Engineer: The target is a 4'-phosphopantetheinyl transferase domain-containing protein from Oleiagrimonas.

Target sequence: MPARASRDLSDDAVHVWRLPYRRGEGRAPLRRLLAAYLDTTSDRVQFHDGEHGRPVLRDAPTALDFNWSHSGDIALVAIARGLPQLGIDIEVSRPRPRALALAERFFAIDEHTRIAALPDTQRTDAFLRLWTAKEAVLKGLGEGLRYGLHRVAFRLVEGEPVAHAFDGPVGPPGAWQLHPLARPDFTACLAWRGAPRRVHWLHMTES

Starting nanobody, numbered sequentially along the chain: QVQLQESGGGLVQAGGSLRLSCAASGNRRELKIMGWYRQAPGKEREFVAAIAGDGFTSYADSVKGRFTISRDNAKNTVYLQMNSLKPEDTAVYYCASLLYDYWGQGTQVTVSS

Predicted starting complex, target first:
Amino acid sequence: MPARASRDLSDDAVHVWRLPYRRGEGRAPLRRLLAAYLDTTSDRVQFHDGEHGRPVLRDAPTALDFNWSHSGDIALVAIARGLPQLGIDIEVSRPRPRALALAERFFAIDEHTRIAALPDTQRTDAFLRLWTAKEAVLKGLGEGLRYGLHRVAFRLVEGEPVAHAFDGPVGPPGAWQLHPLARPDFTACLAWRGAPRRVHWLHMTES
Amino acid sequence: QVQLQESGGGLVQAGGSLRLSCAASGNRRELKIMGWYRQAPGKEREFVAAIAGDGFTSYADSVKGRFTISRDNAKNTVYLQMNSLKPEDTAVYYCASLLYDYWGQGTQVTVSS
């Protein structure tokens, strides 16, 4: 079905694929998916790696942009046309006993304070919602942790990350589209800089 | 599964130096934030330093200017260069994958006066 979905990738859409992922597969699932969008075979999909190891198509005909993230046995791949500042991040739900310590060291002080005020049983979920939102924005910007996670600050409003204060080249929060996704087994966020688009959530249904 | 193995600990005189290494196995996400903690006898494990895959570093105030954390992503190895060692630095030093909370077995550092 990726070949059928690729026909529907308009300039006002973003496709987000959920794929099964197995340790050791590397980029193979990504190559197979992108091959359908490029009308080629997976062995002909070529990447350049950015400064932070993020793959970028070597020669992207028709301005095809993507970003992907995998955690545990799940991968998410965001695909769009003409959207170079596109990022996605996923983290599987598992205990993160260092969540508060990581927030203290890397998040804005207000974000850490709000997580610390939560019951212990809620801290991992709150941390992951903030973490994946920050990571999605930074990946869209082409940056990493060196940029400073405290410079891309959020609040949780009814459990969802809402941009609060952005500093530096990331620009104002209003320039970004944010699409958080939380399920019992993972937390994720899709972000891009630009105008709103329709998000098509797609699943690999082959077995 | 992540496996972490520290080396380079030992006995050193005050003012001396040691270099700790942590050989890691794991994927990029599991090893995204690596760090060192230490634990002196009868005390809680305390943060020493952290390093992200893109080279961002953070240090405890007690070691700033004396310790340097670094990593070699090609070898999946994290280093802690410890200079101007003090008896207060005596502890078991643990390598950790902080986002996923994986720990090594620790390596003893003893600083004598």

Analyst: All structures and outcomes here are model predictions, and none has been tested experimentally.

Engineer: What does I33P/D54G do, across CDR1 and CDR2?

Analyst: This mutant is predicted to bind much more weakly. Binder Ile33 rests against target Leu102, Phe106, Trp131 and Leu145, while proline reaches only Leu102 and Trp131. Binder Asp54 hydrogen-bonds to the backbone of target Leu145 and Arg146, which glycine merely grazes. Either loss could matter, and the starting design remains the template.

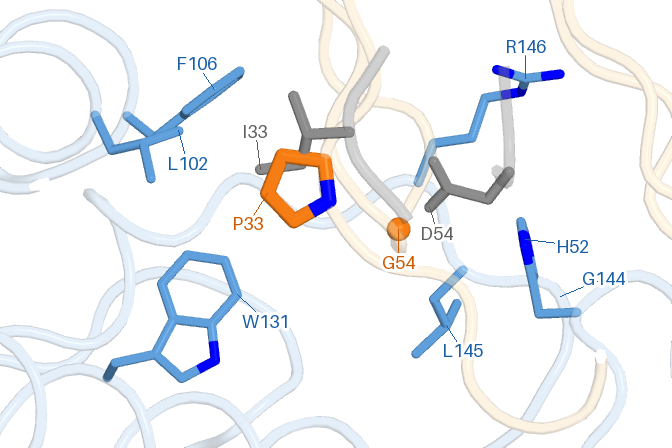
I33P/D54G near target Leu102, Phe106, Trp131, Leu145 and Arg146, with old side chains gray, new ones orange and target residues blue. The close-ups each come from a single predicted structure, whose polar contacts are dashed; only those that persist from model to model count as bonds in the text.

Engineer: And A52F, in CDR2?

Analyst: Predicted affinity is higher. Alanine touches only target Leu145, whereas phenylalanine also reaches Phe106. Binder Ile33 gives up both residues, but the larger side chain probably covers this hydrophobic patch better. A52F enters the template.

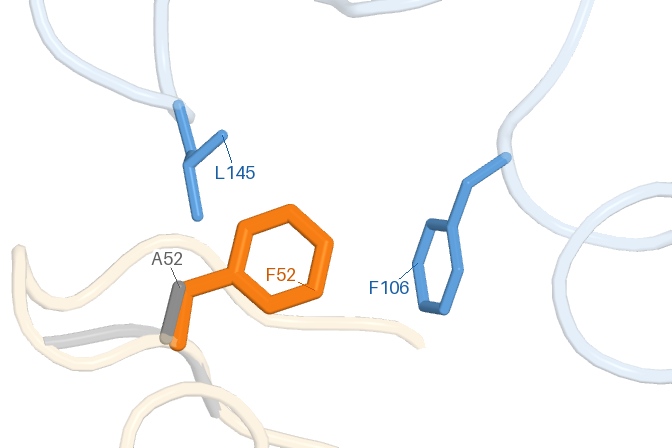
A52F beside target Phe106 and Leu145.

Engineer: What about D54N alone?

Analyst: It is predicted to be deleterious. Asparagine is similar in size to aspartate, yet it loses the hydrogen bonds to the backbone of target Leu145 and Arg146. The charged carboxylate may be the better acceptor for this loop as it sits in the current template. Asp54 stays.

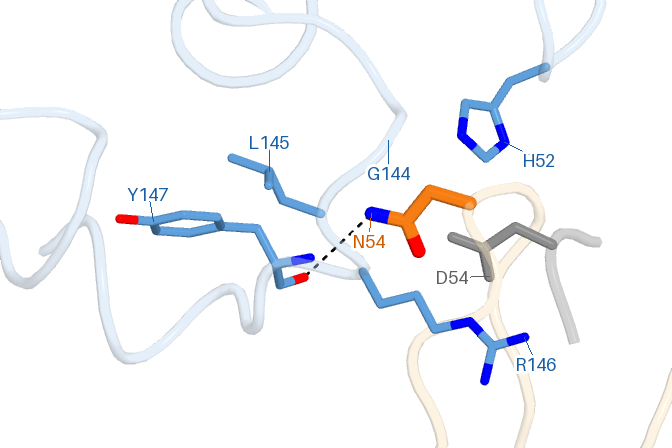
D54N with target Leu145, Arg146 and Tyr147.

Engineer: How does R29K/F56H fare?

Analyst: It is predicted to bind more tightly and becomes the template. In CDR1, lysine keeps the arginine's salt bridges to target Asp89 and Glu91, though hydrogen bonds to Ser69 and the His70 backbone go. In CDR2, histidine stays against target Arg146 but leaves Phe106. Those contacts don't explain the gain, and neither change can be credited alone.

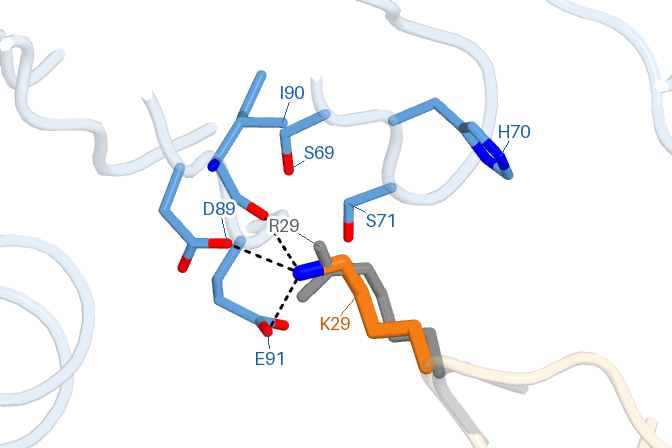
R29K among target Ser69, His70, Ser71, Asp89, Ile90 and Glu91.

Engineer: What happens with Y102T, in CDR3?

Analyst: Predicted affinity is much lower, so the template is unchanged. Binder Tyr102 only brushes target Arg94, and threonine makes no lasting contact. Nearby, binder Tyr100 loses its hydrogen bond to target Ser71. The loop may shift, but such small losses hardly account for so large a drop.

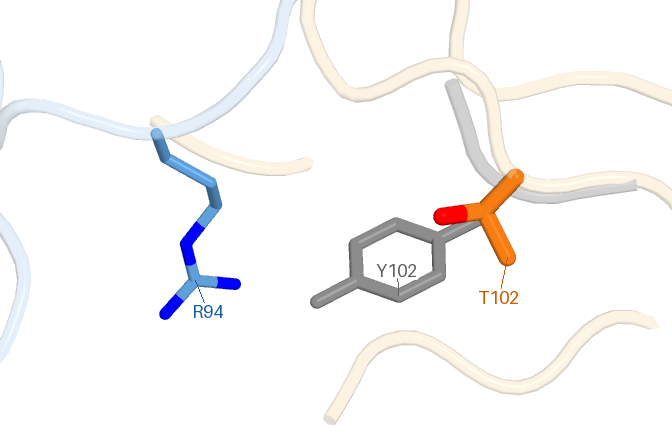
Y102T near target Arg94.

Engineer: And L99F/Y100L, in the same loop?

Analyst: The pair is predicted to be strongly deleterious and is dropped. Phenylalanine retains the leucine's contacts with target Phe127 and Trp131 but loses a backbone hydrogen bond to Arg96. Leu100 cannot make the tyrosine's hydrogen bonds to target Ser71 and Glu91. Binder Lys32 also switches its salt bridge from target Glu135 to Glu91, suggesting a wider rearrangement.

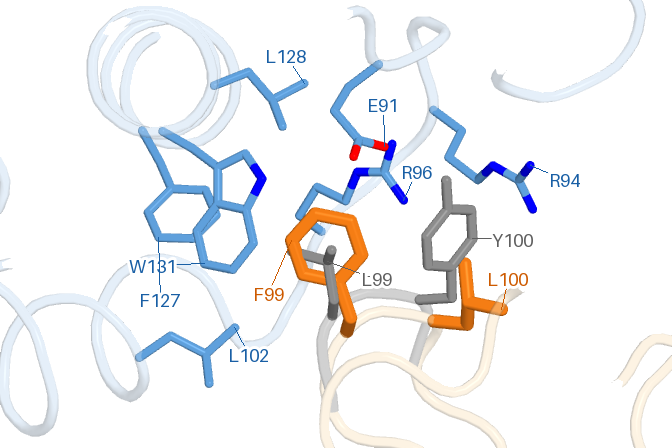
L99F/Y100L with target Glu91, Arg94, Arg96, Phe127 and Trp131.

Engineer: What does N27D/Y100S do?

Analyst: This mutant is predicted to bind more weakly, and the template stands. Position 27, in CDR1, has little target contact either way. Ser100 hydrogen-bonds to target Arg94 but no longer reaches Ser71 or Glu91. Meanwhile binder Glu30 trades target Arg23 for Arg94, and binder Lys32 leaves Trp131 and Leu145. The cost could come from either change.

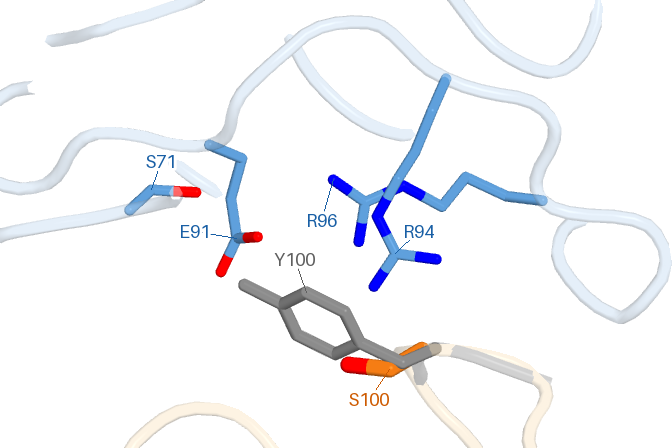
Y100S near target Ser71, Glu91, Arg94 and Arg96.

Engineer: How about S58M/Y102W?

Analyst: Predicted affinity is far lower, so neither is kept. Binder Ser58, in CDR2, hydrogen-bonds to target Arg105; methionine still lies against Arg105 and Phe106 but has no hydroxyl for that bond. Trp102 leans on target Arg94, while binder Lys32, Ile33 and Tyr100 each lose a contact. The added bulk may unsettle the fit.

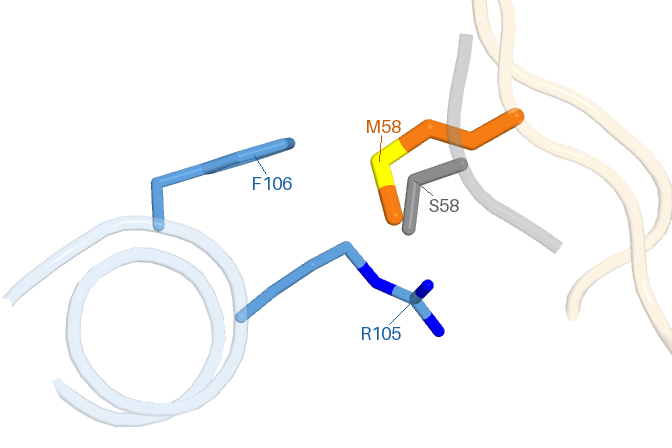
S58M beside target Arg105 and Phe106.

Engineer: What comes of K29N/D54Y?

Analyst: It is predicted to be deleterious and is set aside. Short, uncharged Asn29 loses the salt bridges to target Asp89 and Glu91, although binder Lys32 picks up both partners. Tyr54 abandons target Leu145 and Arg146 for Lys139. Two polar anchors are disturbed together, so their shares are unclear.

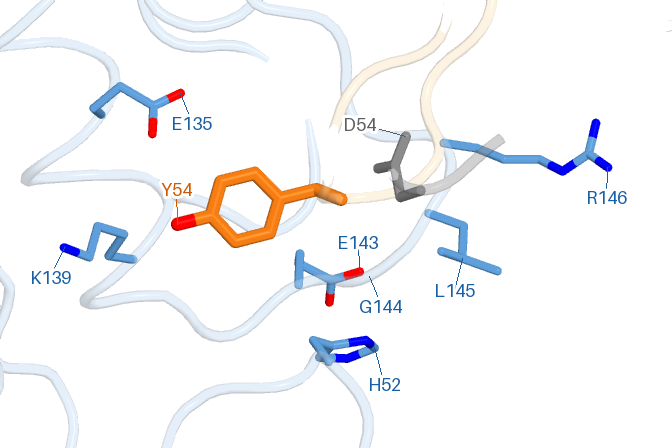
D54Y with target Lys139, Leu145 and Arg146.

Engineer: And F52Y/H56S, both in CDR2?

Analyst: This mutant is predicted to bind much more weakly, and has no reliable pose from which to read new contacts. In the template, which stays, Phe52 sits against target Phe106 and Leu145, and His56 against Arg146. A hydroxyl on the hydrophobic patch or the loss of the histidine ring could be responsible, but both are guesses.

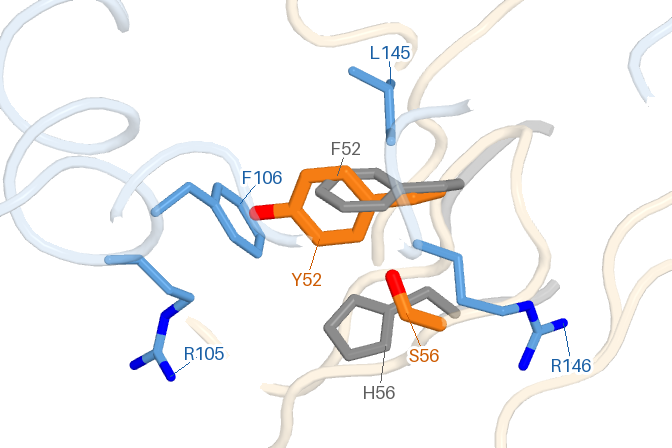
F52Y/H56S laid onto the template's pose, near target Phe106, Leu145 and Arg146.

Engineer: What about N27Q/I33L, in CDR1?

Analyst: The pair is predicted to be neutral and is not carried forward. Glutamine makes fuller contact with target Arg23 than asparagine does. Leu33 keeps target Leu102 and exchanges Trp131 for Phe106, plausibly an even trade between hydrophobic contacts.

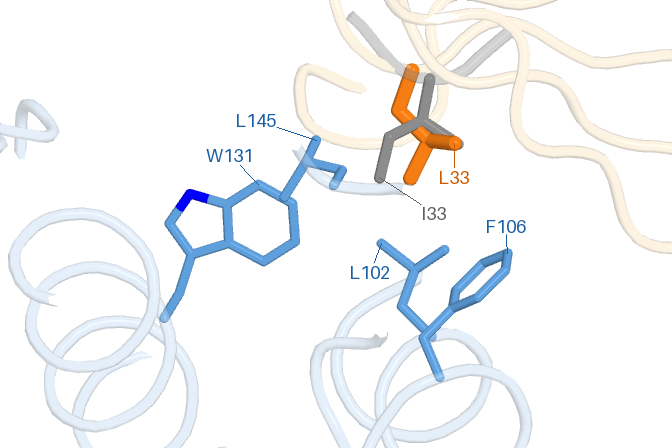
I33L among target Leu102, Phe106, Trp131 and Leu145.

Engineer: What does F52V/G55V give?

Analyst: Predicted affinity is higher, and both changes join the template. Valine at 52 still touches target Phe106 and Leu145, so an aromatic ring seems unnecessary. Val55 settles against target Arg146, which glycine only skims. Binder Asp54 swaps backbone hydrogen bonds for a salt bridge to Arg146, His56 bonds to that arginine's backbone, and Ala50 meets target Phe106. CDR2 may be better seated, though the credit is joint.

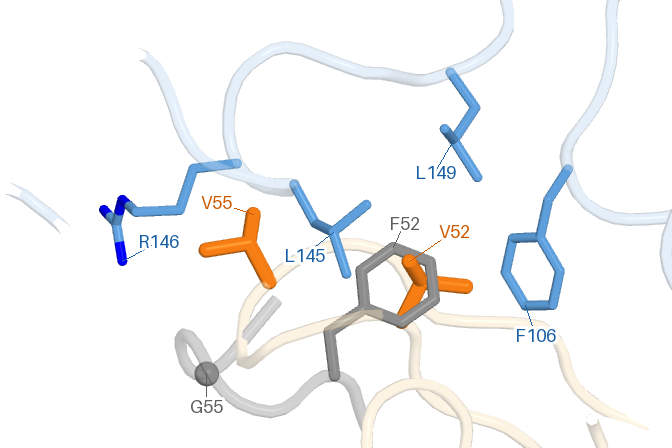
F52V/G55V with target Phe106, Leu145 and Arg146.

Engineer: How does G53A/Y100R compare?

Analyst: Predicted affinity is about the same, so the template stays. In CDR2, Ala53 adds contact with target Leu145 and Arg146. Arg100 replaces the tyrosine's hydrogen bond to target Glu91 with a salt bridge, but lies near the like-charged Arg96, and binder Tyr102 loses its bond to Arg94. Gains and losses may cancel.

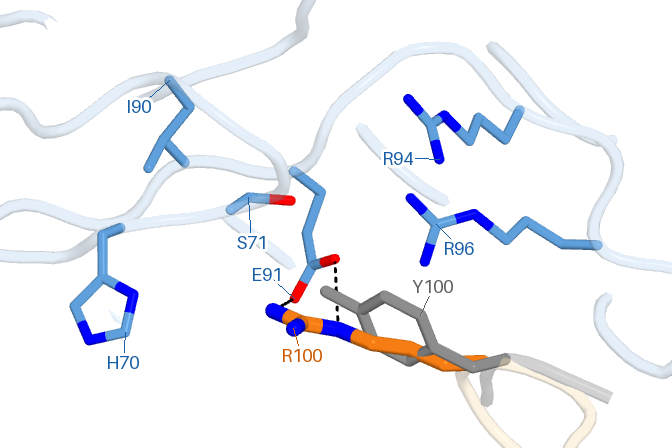
Y100R near target Glu91, Arg94 and Arg96.

Engineer: And D54V/Y100G?

Analyst: It is predicted to be neutral and is not adopted. Val54 loses the salt bridge to target Arg146, and Gly100 keeps only a backbone hydrogen bond to target Arg94. Binder Glu30 gains a salt bridge to Arg94, but the contacts don't fully explain the tolerance. Perhaps Asp54 matters less once Val55 and His56 hold Arg146.

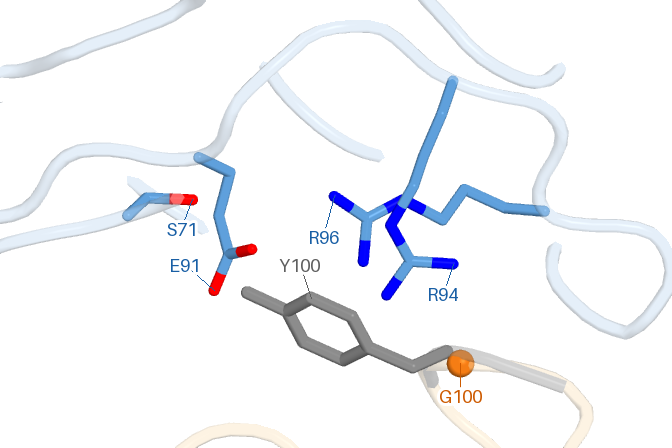
Y100G with target Ser71, Glu91, Arg94 and Arg96.

Engineer: What does Y102M do?

Analyst: Predicted affinity is essentially unchanged, and the template keeps tyrosine. Methionine loses the hydrogen bond to target Arg94, which therefore seems dispensable. The contacts don't show why methionine is tolerated here while threonine is so costly in the earlier template.

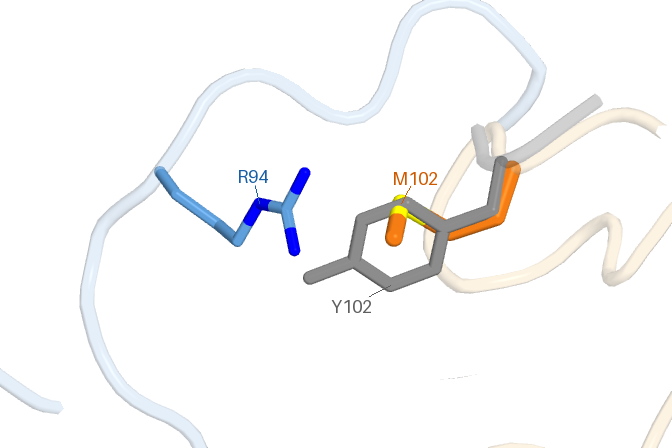
Y102M near target Arg94.

Engineer: Which design is best overall?

Analyst: The one carrying R29K/A52V/G55V/F56H. It is predicted to bind much more tightly than the start, with a confidently modelled interface.

Final sequence: QVQLQESGGGLVQAGGSLRLSCAASGNRKELKIMGWYRQAPGKEREFVAAIVGDVHTSYADSVKGRFTISRDNAKNTVYLQMNSLKPEDTAVYYCASLLYDYWGQGTQVTVSS

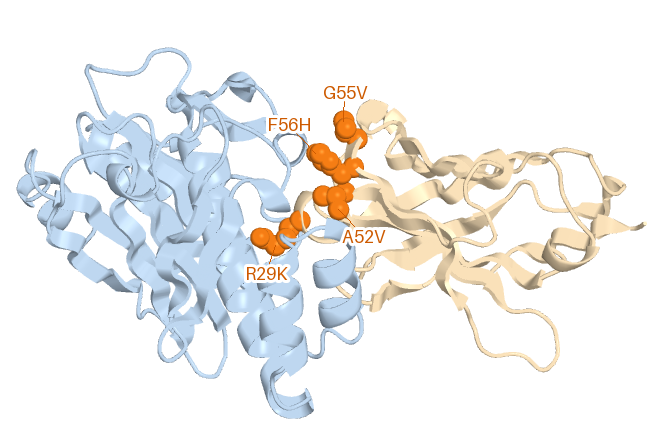
The final complex, with the target pale blue, the binder pale orange and the side chains that differ from the start as orange spheres.

Engineer: What does this target want from a binder?

Analyst: The predictions favor positive side chains facing its acidic residues: binder Lys29 at target Asp89 and Glu91, and binder Lys32 at Glu135. They favor hydrophobic cover from binder Ile33, Val52, Leu98 and Leu99 over target Leu102, Phe106, Phe127, Trp131 and Leu145. Around target Arg146, they favor Asp54, Val55 and His56, combining charge, packing and hydrogen bonding. Binder Tyr100 and Tyr102 engage target Glu91 and Arg94, though both are replaceable in the final template, position 100 alongside a second change.

The clearest changes to avoid are D54N and Y102T, each predicted to weaken binding on its own in an earlier template. Proline at 33, asparagine at 29, tyrosine at 52, serine at 56, methionine at 58 and phenylalanine at 99 also call for caution, but each appears only in a pair, so none can be blamed alone.